Interviewer: The target is a phage tail tape measure protein.

Target sequence: TKSYLDFDNEVTEVNSLLRESRESAKEFGDRYTQVFDYAQKASVKYGVASEQTMLGMKEMVKKGYDINQTMASMPAIFNAARASGDDFETVMSVTTSTLEQFGMISKDTNKQMEYTNKVADVLTYVA

Starting minibinder: NLSRFERKREDLKEAVREQLSSDEISEEQIRALARSALEEAASSGKLAEGLRSLAEIFFDVIEER

Here is the predicted structure of the unmutated complex.
């Protein structure tokens, strides 16, 4: 049985969740390209399938993250999961839920990256 | 000569202190989050210890006050 996610469908879904009420077709298409390119670059950099990257991005966007917050948060989660050997989807879900409930979501992408690192590092630390 | 883990704990505590001082979050929200982390830890396999560590950090910040 094939259990692979269709990458193009996932990019479109994430882009649709990010859609603004008055955005143009051009703006929608430009963001599709941004999401697509980011997912492929992250896949190369972190050695994960692009479909897994898209699942993680989708989870964050469903929690209300915009594209910049999502992209700022992903590296910390990838690095923490890789370093600890924990399941990426579980680390992502717990980290983002903690940040959301704690009010540690910032439009300042540097702060967003810092918060995500701090939570993910504690969550996945193995002595 | 703090361990690496102790440094990571202190870093997160500092961030939580900042949120609390700036009224971005209340003590009650922190307690609710700590309770939620402990409840999640009871049903988690691999991440139970990490969740307990998060809860300890949250409670520690409250107790400092």
């Amino acid at each position: 049985t094939k259990s692979y996610l269709d990458f193009d469908n996932e990019v479109t879904e994430v882009n649709s969740l990010l859609r603004e009420s008055r955005e143009s077709a051009k703006e929608f298409g430009d963001r599709y390209t941004q999401v697509f390119d980011y997912a492929q670059k992250a896949s190369v950099k972190y050695g994960v399938a692009s479909e897994q990257t898209m699942l993680g991005m989708k989870e964050m966007v469903k929690k209300g993250y915009d594209i910049n917050q999502t992209m700022a948060s992903m590296p910390a989660i990838f690095n923490a999961a890789r370093a600890s050997g924990d399941d990426f989807e579980t680390v992502m879900s717990v980290t983002t839920s903690t940040l959301e409930q704690f009010g540690m979501i910032s439009k300042d992408t540097n702060k967003q990256m810092e918060y995500t690192n701090k939570v993910a590092d504690v969550l996945t630390y193995v002595a | 000569n703090l361990s690496r883990f102790e440094r990571k704990r202190e870093d997160l505590k500092e961030a939580v202190r900042e949120q609390l001082s700036s009224d971005e979050i209340s003590e009650e929200q922190i307690r609710a989050l700590a309770r939620s982390a402990l409840e999640e830890a009871a049903s988690s396999g691999k991440l139970a210890e990490g969740l307990r560590s998060l809860a300890e950090i949250f409670f520690d910040v409250i107790e400092e006050r």

Designer: All structures and binding effects discussed here are computed predictions, not experimental findings.

Interviewer: Would serine in place of Ala37, arginine in place of Lys46 and tyrosine in place of Leu51 make the binder better?

Designer: Probably not; it looks worse, so the starting design remains the parent. Leu51 rests against target Leu123, Lys46 grazes target Gly85 and Asp86, and Ala37 has no lasting contact. The variant cannot be placed reliably, leaving the cause unclear.

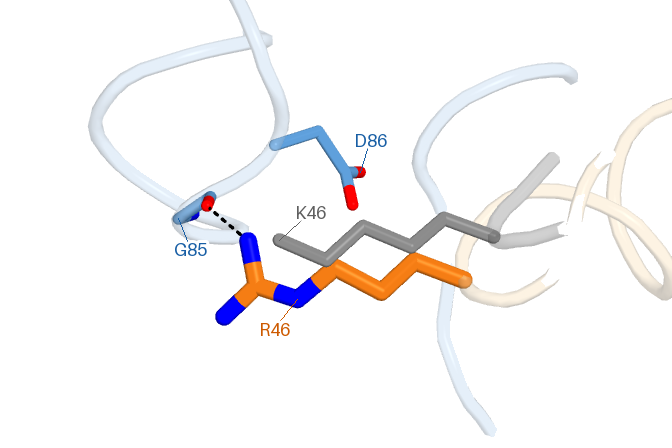
Arginine in place of Lys46 near target Gly85 and Asp86, with the old side chain gray, the new orange and target residues blue. Throughout, dashed lines are the polar contacts of just the one model drawn; the text goes by what most predictions agree on, which may be fewer bonds.

Interviewer: How do aspartate in place of Ser44 and phenylalanine in place of Leu47 look for binding?

Designer: Poor; predicted binding deteriorates. Leu47, in helix 3, meets target Asp86, Thr90 and Leu123, while Ser44 has no partner. No dependable complex emerges. The new aspartate might repel target Asp86, but that is conjecture.

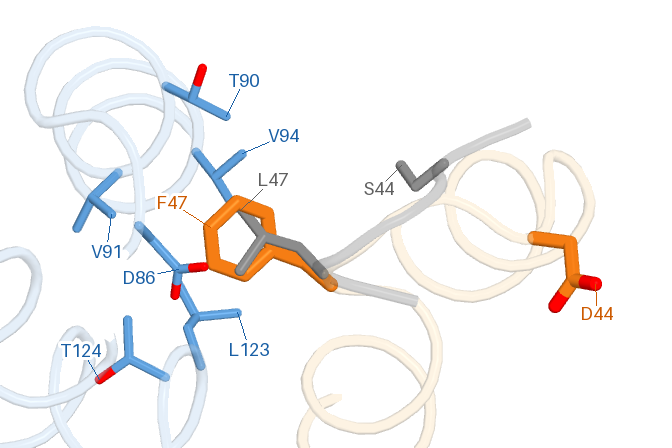
Phenylalanine in place of Leu47 and aspartate in place of Ser44, with target Asp86, Thr90 and Leu123.

Interviewer: Is phenylalanine in place of Leu12, with serine in place of Gly50, affinity-enhancing, affinity-reducing or affinity-neutral?

Designer: Affinity-reducing, by prediction. Leu12, in helix 1, sits against target Lys118, Val119 and Val122, and Gly50 skims target Val122 and Leu123. Larger side chains may not fit, though the variant's placement is uncertain.

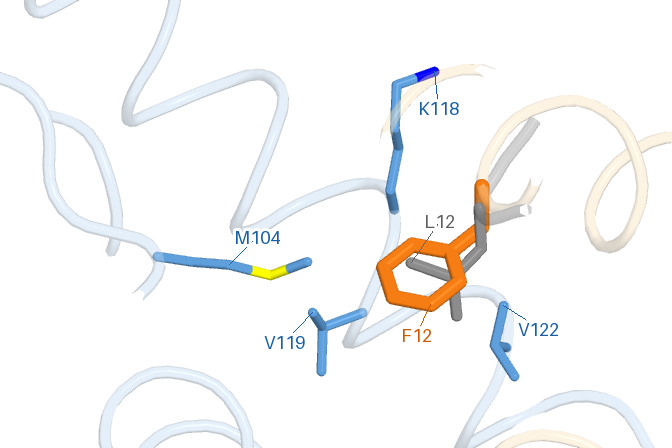
Phenylalanine in place of Leu12, with target Lys118, Val119 and Val122.

Interviewer: Would asparagine in place of Lys8, arginine in place of Lys46 and phenylalanine in place of Leu47 help?

Designer: Probably, yes, and this becomes the parent. Asn8 trades a salt bridge with target Asp121 for hydrogen bonds to it and Lys118. The loop residue Arg46 forms a salt bridge with target Asp86 and hydrogen-bonds to the target's Thr124 backbone, as arginine's broad charged tip allows. The larger Phe47 additionally reaches target Val94. Both appear in earlier, poorer designs, so their companions seem to matter.

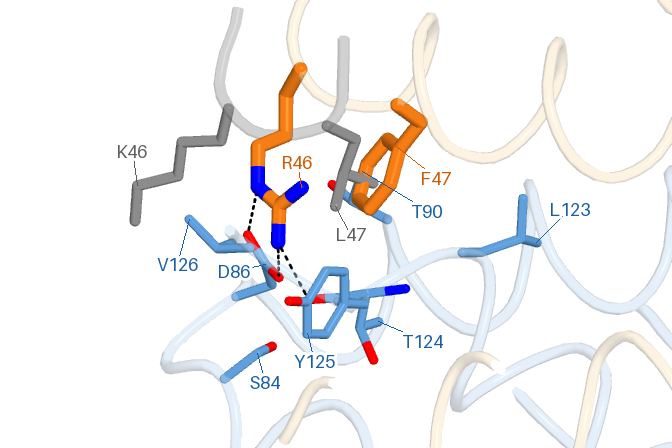
Phenylalanine in place of Leu47 and arginine in place of Lys46, with target Asp86, Thr90 and Thr124.

Interviewer: How do alanine in place of Glu40 and leucine in place of Arg46 look?

Designer: Very poor; modelled binding falls sharply, with no trustworthy arrangement. Alanine cannot keep Glu40's hydrogen bond to target Gln101, nor leucine Arg46's polar links to target Asp86 and Thr124.

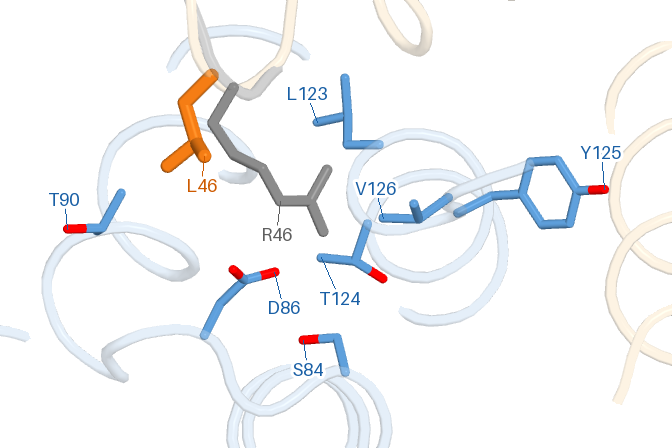
Leucine in place of Arg46, with target Asp86 and Thr124.

Interviewer: Categorise glutamate in place of Arg4, valine in place of Asp11, phenylalanine in place of Ala15 and glutamine in place of Ser53.

Designer: Predicted to be affinity-reducing. Position 4 leaves target Asp121, and position 11 loses its salt bridge with target Lys118. Val11 and Phe15 gain packing on target Glu114 and Met104 respectively, apparently without compensating. Position 53 stays marginal.

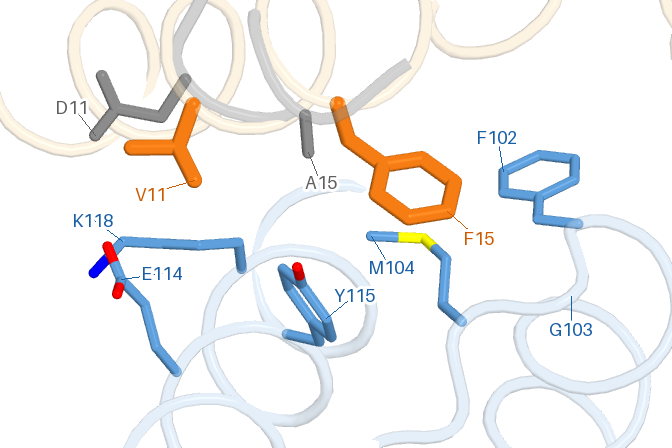
Phenylalanine in place of Ala15 and valine in place of Asp11, with target Met104, Tyr115 and Lys118.

Interviewer: Would alanine in place of Glu40 and valine in place of Leu54 improve the binder?

Designer: Probably, yes; both carry forward. Val54 keeps target Phe102 and exchanges Val122 and Leu123 for Thr98, perhaps fitting more comfortably. Ala40 gives up the hydrogen bond to target Gln101. That looks dispensable, which suggests that losing Arg46 explains the earlier sharp fall.

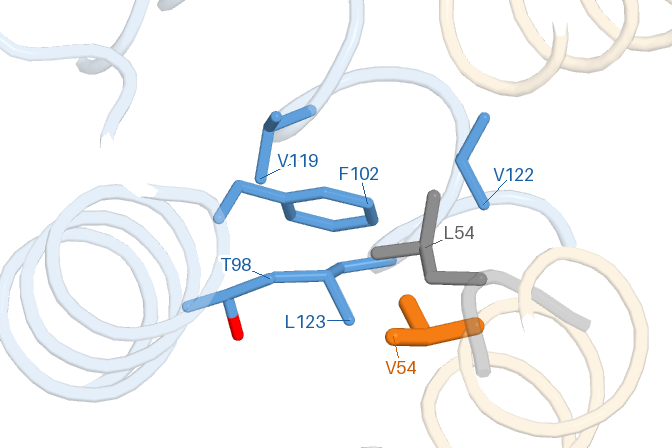
Valine in place of Leu54, with target Thr98, Phe102 and Leu123.

Interviewer: How do lysine in place of Phe5, asparagine in place of Ser44 and alanine in place of Phe58 look?

Designer: Poor; computed binding weakens. Position 5 swaps packing on target Val122 and Tyr125 for polar links to Asp121 and Thr124. Ala58 cannot reach target Phe102, Arg46 loses its hydrogen bond, and position 44 stays unengaged. The polar gains may not repay those losses.

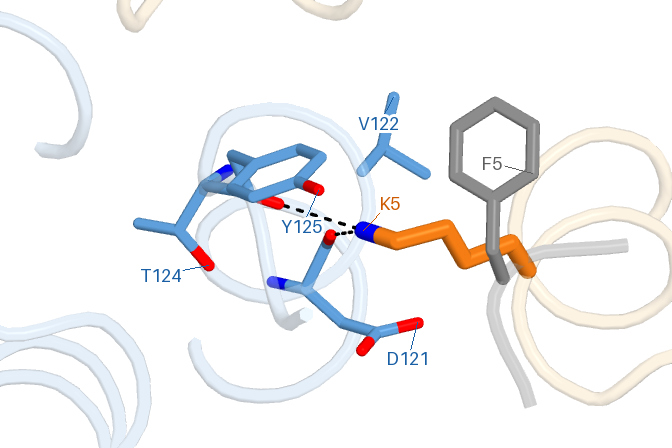
Lysine in place of Phe5, with target Asp121, Thr124 and Tyr125.

Interviewer: Categorise leucine in place of each of Asn8, Phe47, Gly50 and Phe58.

Designer: Strongly affinity-reducing in the prediction, with no settled complex. This removes Asn8's hydrogen bond to target Asp121 and the rings lying against target Val94 and Phe102. It also adds bulk beside target Val122 and Leu123. Any of these could contribute.

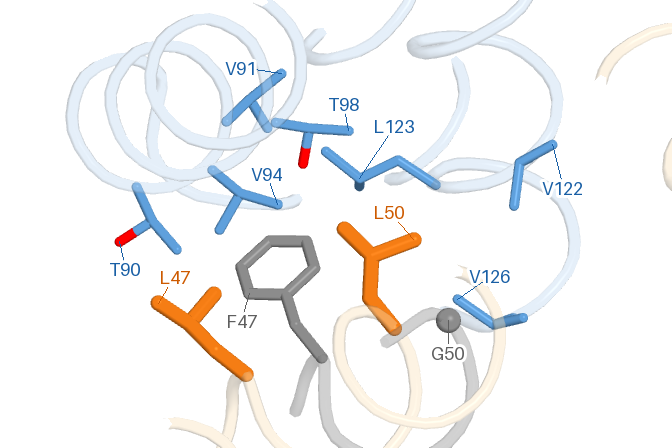
Leucine in place of Phe47 and Gly50, with target Thr90, Val94, Val122 and Leu123.

Interviewer: Would lysine in place of Phe5 and methionine in place of Arg9 make it better?

Designer: Probably not; it looks worse. Phe5 covers target Val122 and Tyr125, whereas Lys5 only brushes Tyr125. Position 9 remains peripheral, and Arg4 loses its salt bridge with target Asp121, so this end of helix 1 seems less well held.

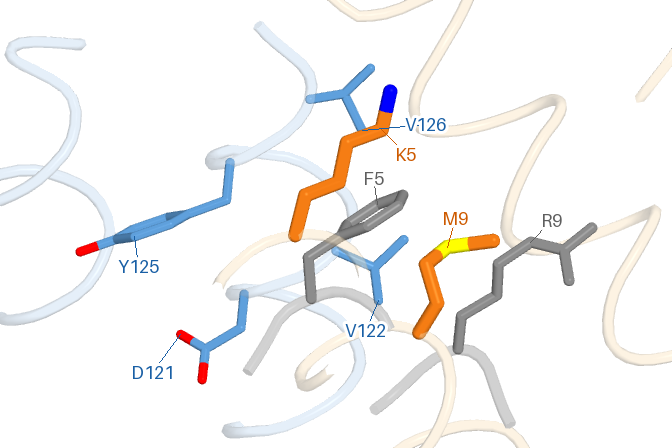
Lysine in place of Phe5 and methionine in place of Arg9, with target Val122 and Tyr125.

Interviewer: How do methionine in place of Arg4, lysine in place of Phe5 and methionine in place of Gln19 look?

Designer: Promising: predicted binding improves, giving a new parent. Met4 leaves target Asp121 and joins Lys5 against target Tyr125. Met19 trades a hydrogen bond to the target's Phe102 backbone for packing on its Met104 and Tyr115, natural partners for a flexible nonpolar chain. Glu18 also gains a salt bridge with target Lys111. No substitution can take sole credit.

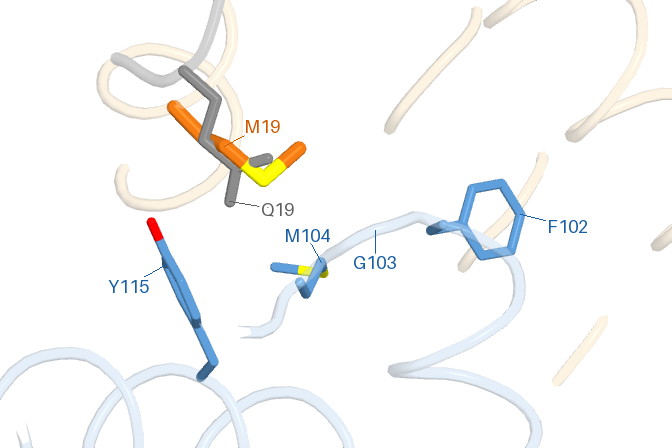
Methionine in place of Gln19, with target Met104 and Tyr115 and the old binder laid onto the new pose.

Interviewer: Categorise serine in place of Asp11 with valine in place of Leu33.

Designer: Affinity-enhancing, as modelled, and both are kept. In helix 2, Val33 settles against target Gln101 and Phe102, which leucine only skims. Ser11 still touches target Lys118. The compact valine may fit better, but its effect is not isolated.

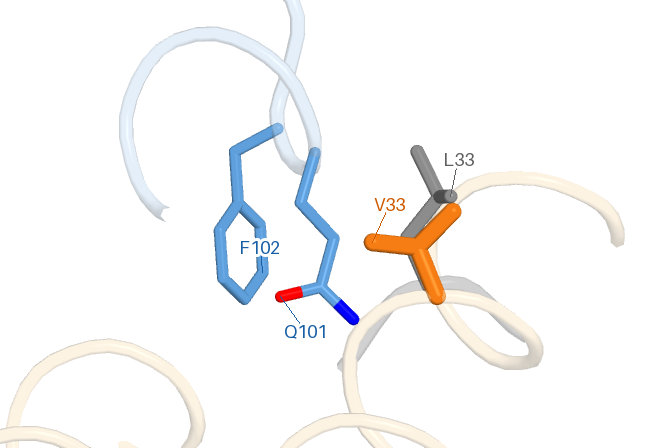
Valine in place of Leu33, with target Gln101 and Phe102.

Interviewer: Would glycine in place of Asn1, glutamine in place of Met4, arginine in place of Gln29 and alanine in place of Phe58 help?

Designer: Probably, yes; this becomes the parent. Arg29 newly reaches target Gln101 and hydrogen-bonds to its backbone. Gln4 keeps target Tyr125, and position 1 stays free. Ala58 abandons target Phe102 and Met104, but binder Val16 regains Phe102, possibly softening that loss.

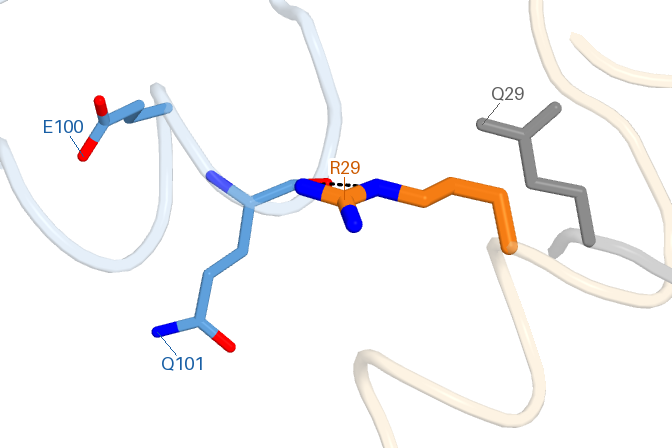
Arginine in place of Gln29, with target Glu100 and Gln101.

Interviewer: How do proline in place of Glu49 and asparagine in place of Ser53 look?

Designer: Unremarkable, with predicted binding about unchanged, so the parent stays. Either residue at 49 leans on target Val126, and position 53 makes only glancing contact. Proline may be tolerated because it sits near the start of helix 3.

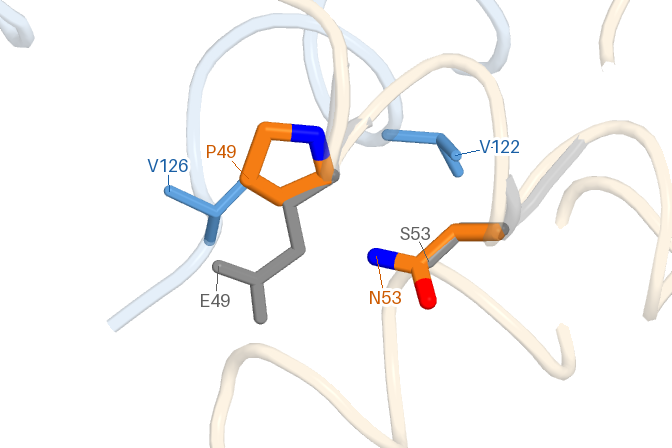
Proline in place of Glu49 and asparagine in place of Ser53, with target Val122 and Val126.

Interviewer: Categorise tyrosine in place of Asn8 with tryptophan in place of Ser11.

Designer: Expected to be strongly affinity-reducing. Asn8 touches target Asp121, and Ser11 hydrogen-bonds to target Lys118. Large rings may crowd this charged patch, though there is no reliable structure to confirm it.

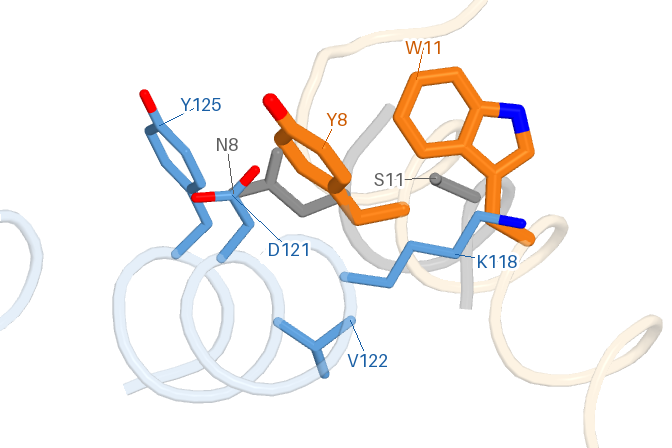
Tyrosine in place of Asn8 and tryptophan in place of Ser11, with target Lys118 and Asp121.

Interviewer: Would threonine in place of Gln4, valine in place of Asn8 and phenylalanine in place of Leu51 be an improvement?

Designer: Probably not; it looks far worse. Thr4 loses target Tyr125, and Val8 sets a nonpolar group against target Asp121, Val122 and Val126. Phe51 leaves target Val94 and Leu123 for Thr98, Gln101 and Phe102, suggesting that the ring cannot occupy leucine's niche.

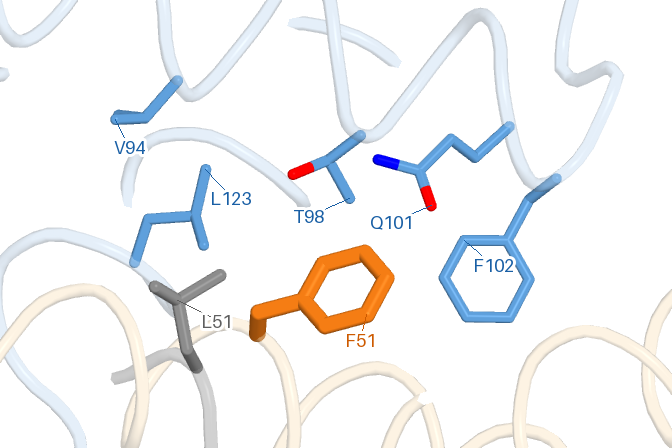
Phenylalanine in place of Leu51, with target Val94, Thr98, Phe102 and Leu123.

Interviewer: How do arginine in place of Ser11, alanine in place of Phe47 and serine in place of Val54 look?

Designer: Very poor; computed binding drops steeply, and the placement is uncertain. Phe47 covers target Asp86, Thr90, Val91 and Val94, while Val54 meets target Thr98, Phe102 and Leu123. Shrinking both probably strips away hydrophobic packing, and Arg11 may repel target Lys118.

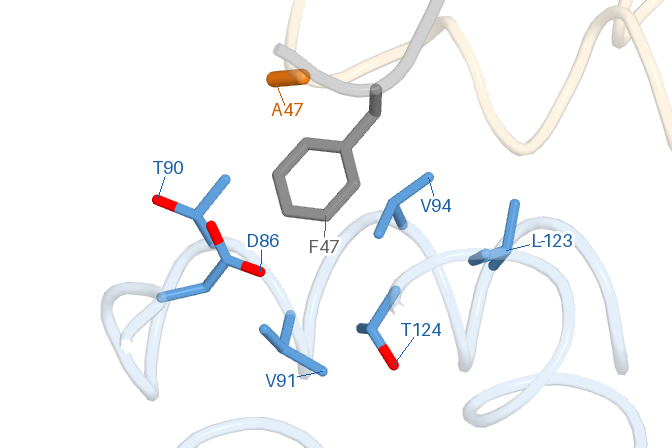
Alanine in place of Phe47, laid onto the parent's pose, with target Thr90, Val91 and Val94.

Interviewer: Categorise phenylalanine in place of Asn8, valine in place of Ala15, asparagine in place of Ile25 and alanine in place of Ser53.

Designer: Strongly affinity-reducing, by prediction. Asn25 loses the loop's hydrophobic contact with target Phe102, and Phe8 puts a ring beside charged target Asp121; either could be costly. Val15 keeps target Tyr115 and Lys118, while Ala53 gains target Tyr125 as Gln4 loses it.

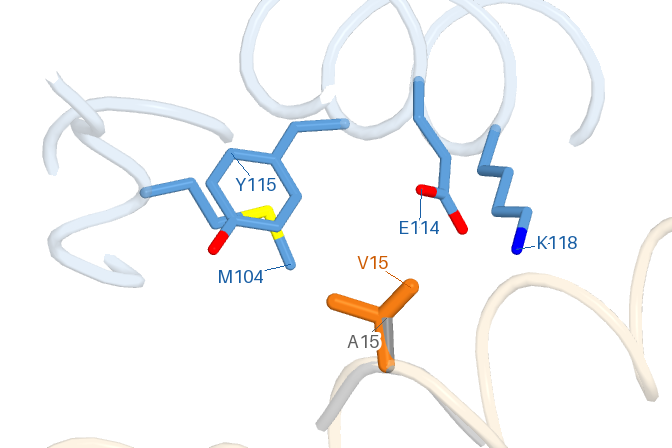
Valine in place of Ala15, with target Tyr115 and Lys118.

Interviewer: Would tyrosine in place of both Val16 and Arg46, serine in place of Ile25 and methionine in place of Gly50 help?

Designer: Probably not; it looks far worse, with no credible complex. Val16 and Ile25 both rest on target Phe102, so their replacements may disturb that patch. Tyr46 cannot form the salt bridge with target Asp86, and Met50 may crowd target Val122 and Leu123.

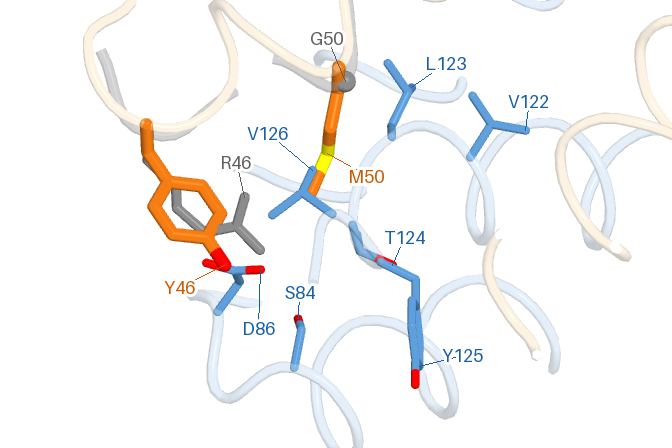
Tyrosine in place of Arg46 and methionine in place of Gly50, laid onto the parent's pose, with target Asp86, Val122 and Leu123.

Interviewer: Which design comes out best?

Designer: The current parent, which introduces Gly1, Gln4, Arg29 and Ala58 and inherits Lys5, Asn8, Ser11, Met19, Val33, Ala40, Arg46, Phe47 and Val54. It is predicted to bind far better than the start, with a confidently modelled interface.

Its sequence: GLSQKERNRESLKEAVREMLSSDEISEERIRAVARSALEAAASSGRFAEGLRSVAEIAFDVIEER

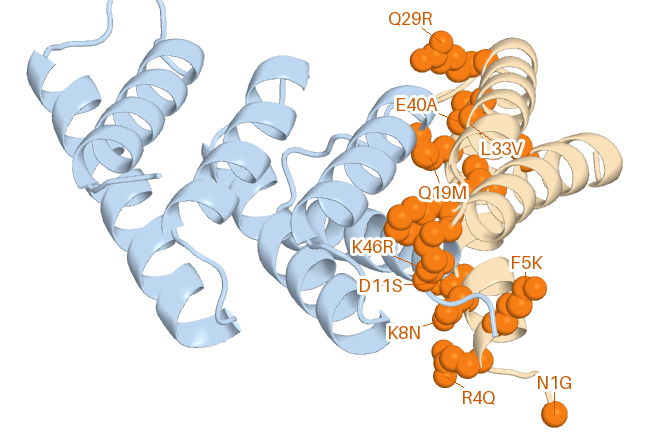
The final complex, with the target pale blue, the binder pale orange and side chains that differ from the start as orange spheres.

Interviewer: What does this target want from a binder?

Designer: The predictions favor well-sized hydrophobic side chains along its helices. Binder Phe47, Leu51 and Val54 cover the surface around target Val94, Thr98 and Leu123. Binder Val16, Ile25 and Val33 surround target Phe102, Leu12 and Ile57 meet target Val122, and Met19 lies against target Met104 and Tyr115.

Around that core, they favor arginine at binder positions 46 and 29, reaching target Asp86 and the backbone at Thr124 and Gln101, and small polar residues at 8 and 11, facing target Asp121 and Lys118.

They disfavor nonpolar or aromatic residues at 8, added bulk at 11, 12, 50 or 51, polar residues at 25, replacing Arg46, and cutting 47 and 54 down to alanine and serine. Because the substitutions come in groups, each of these preferences remains an inference.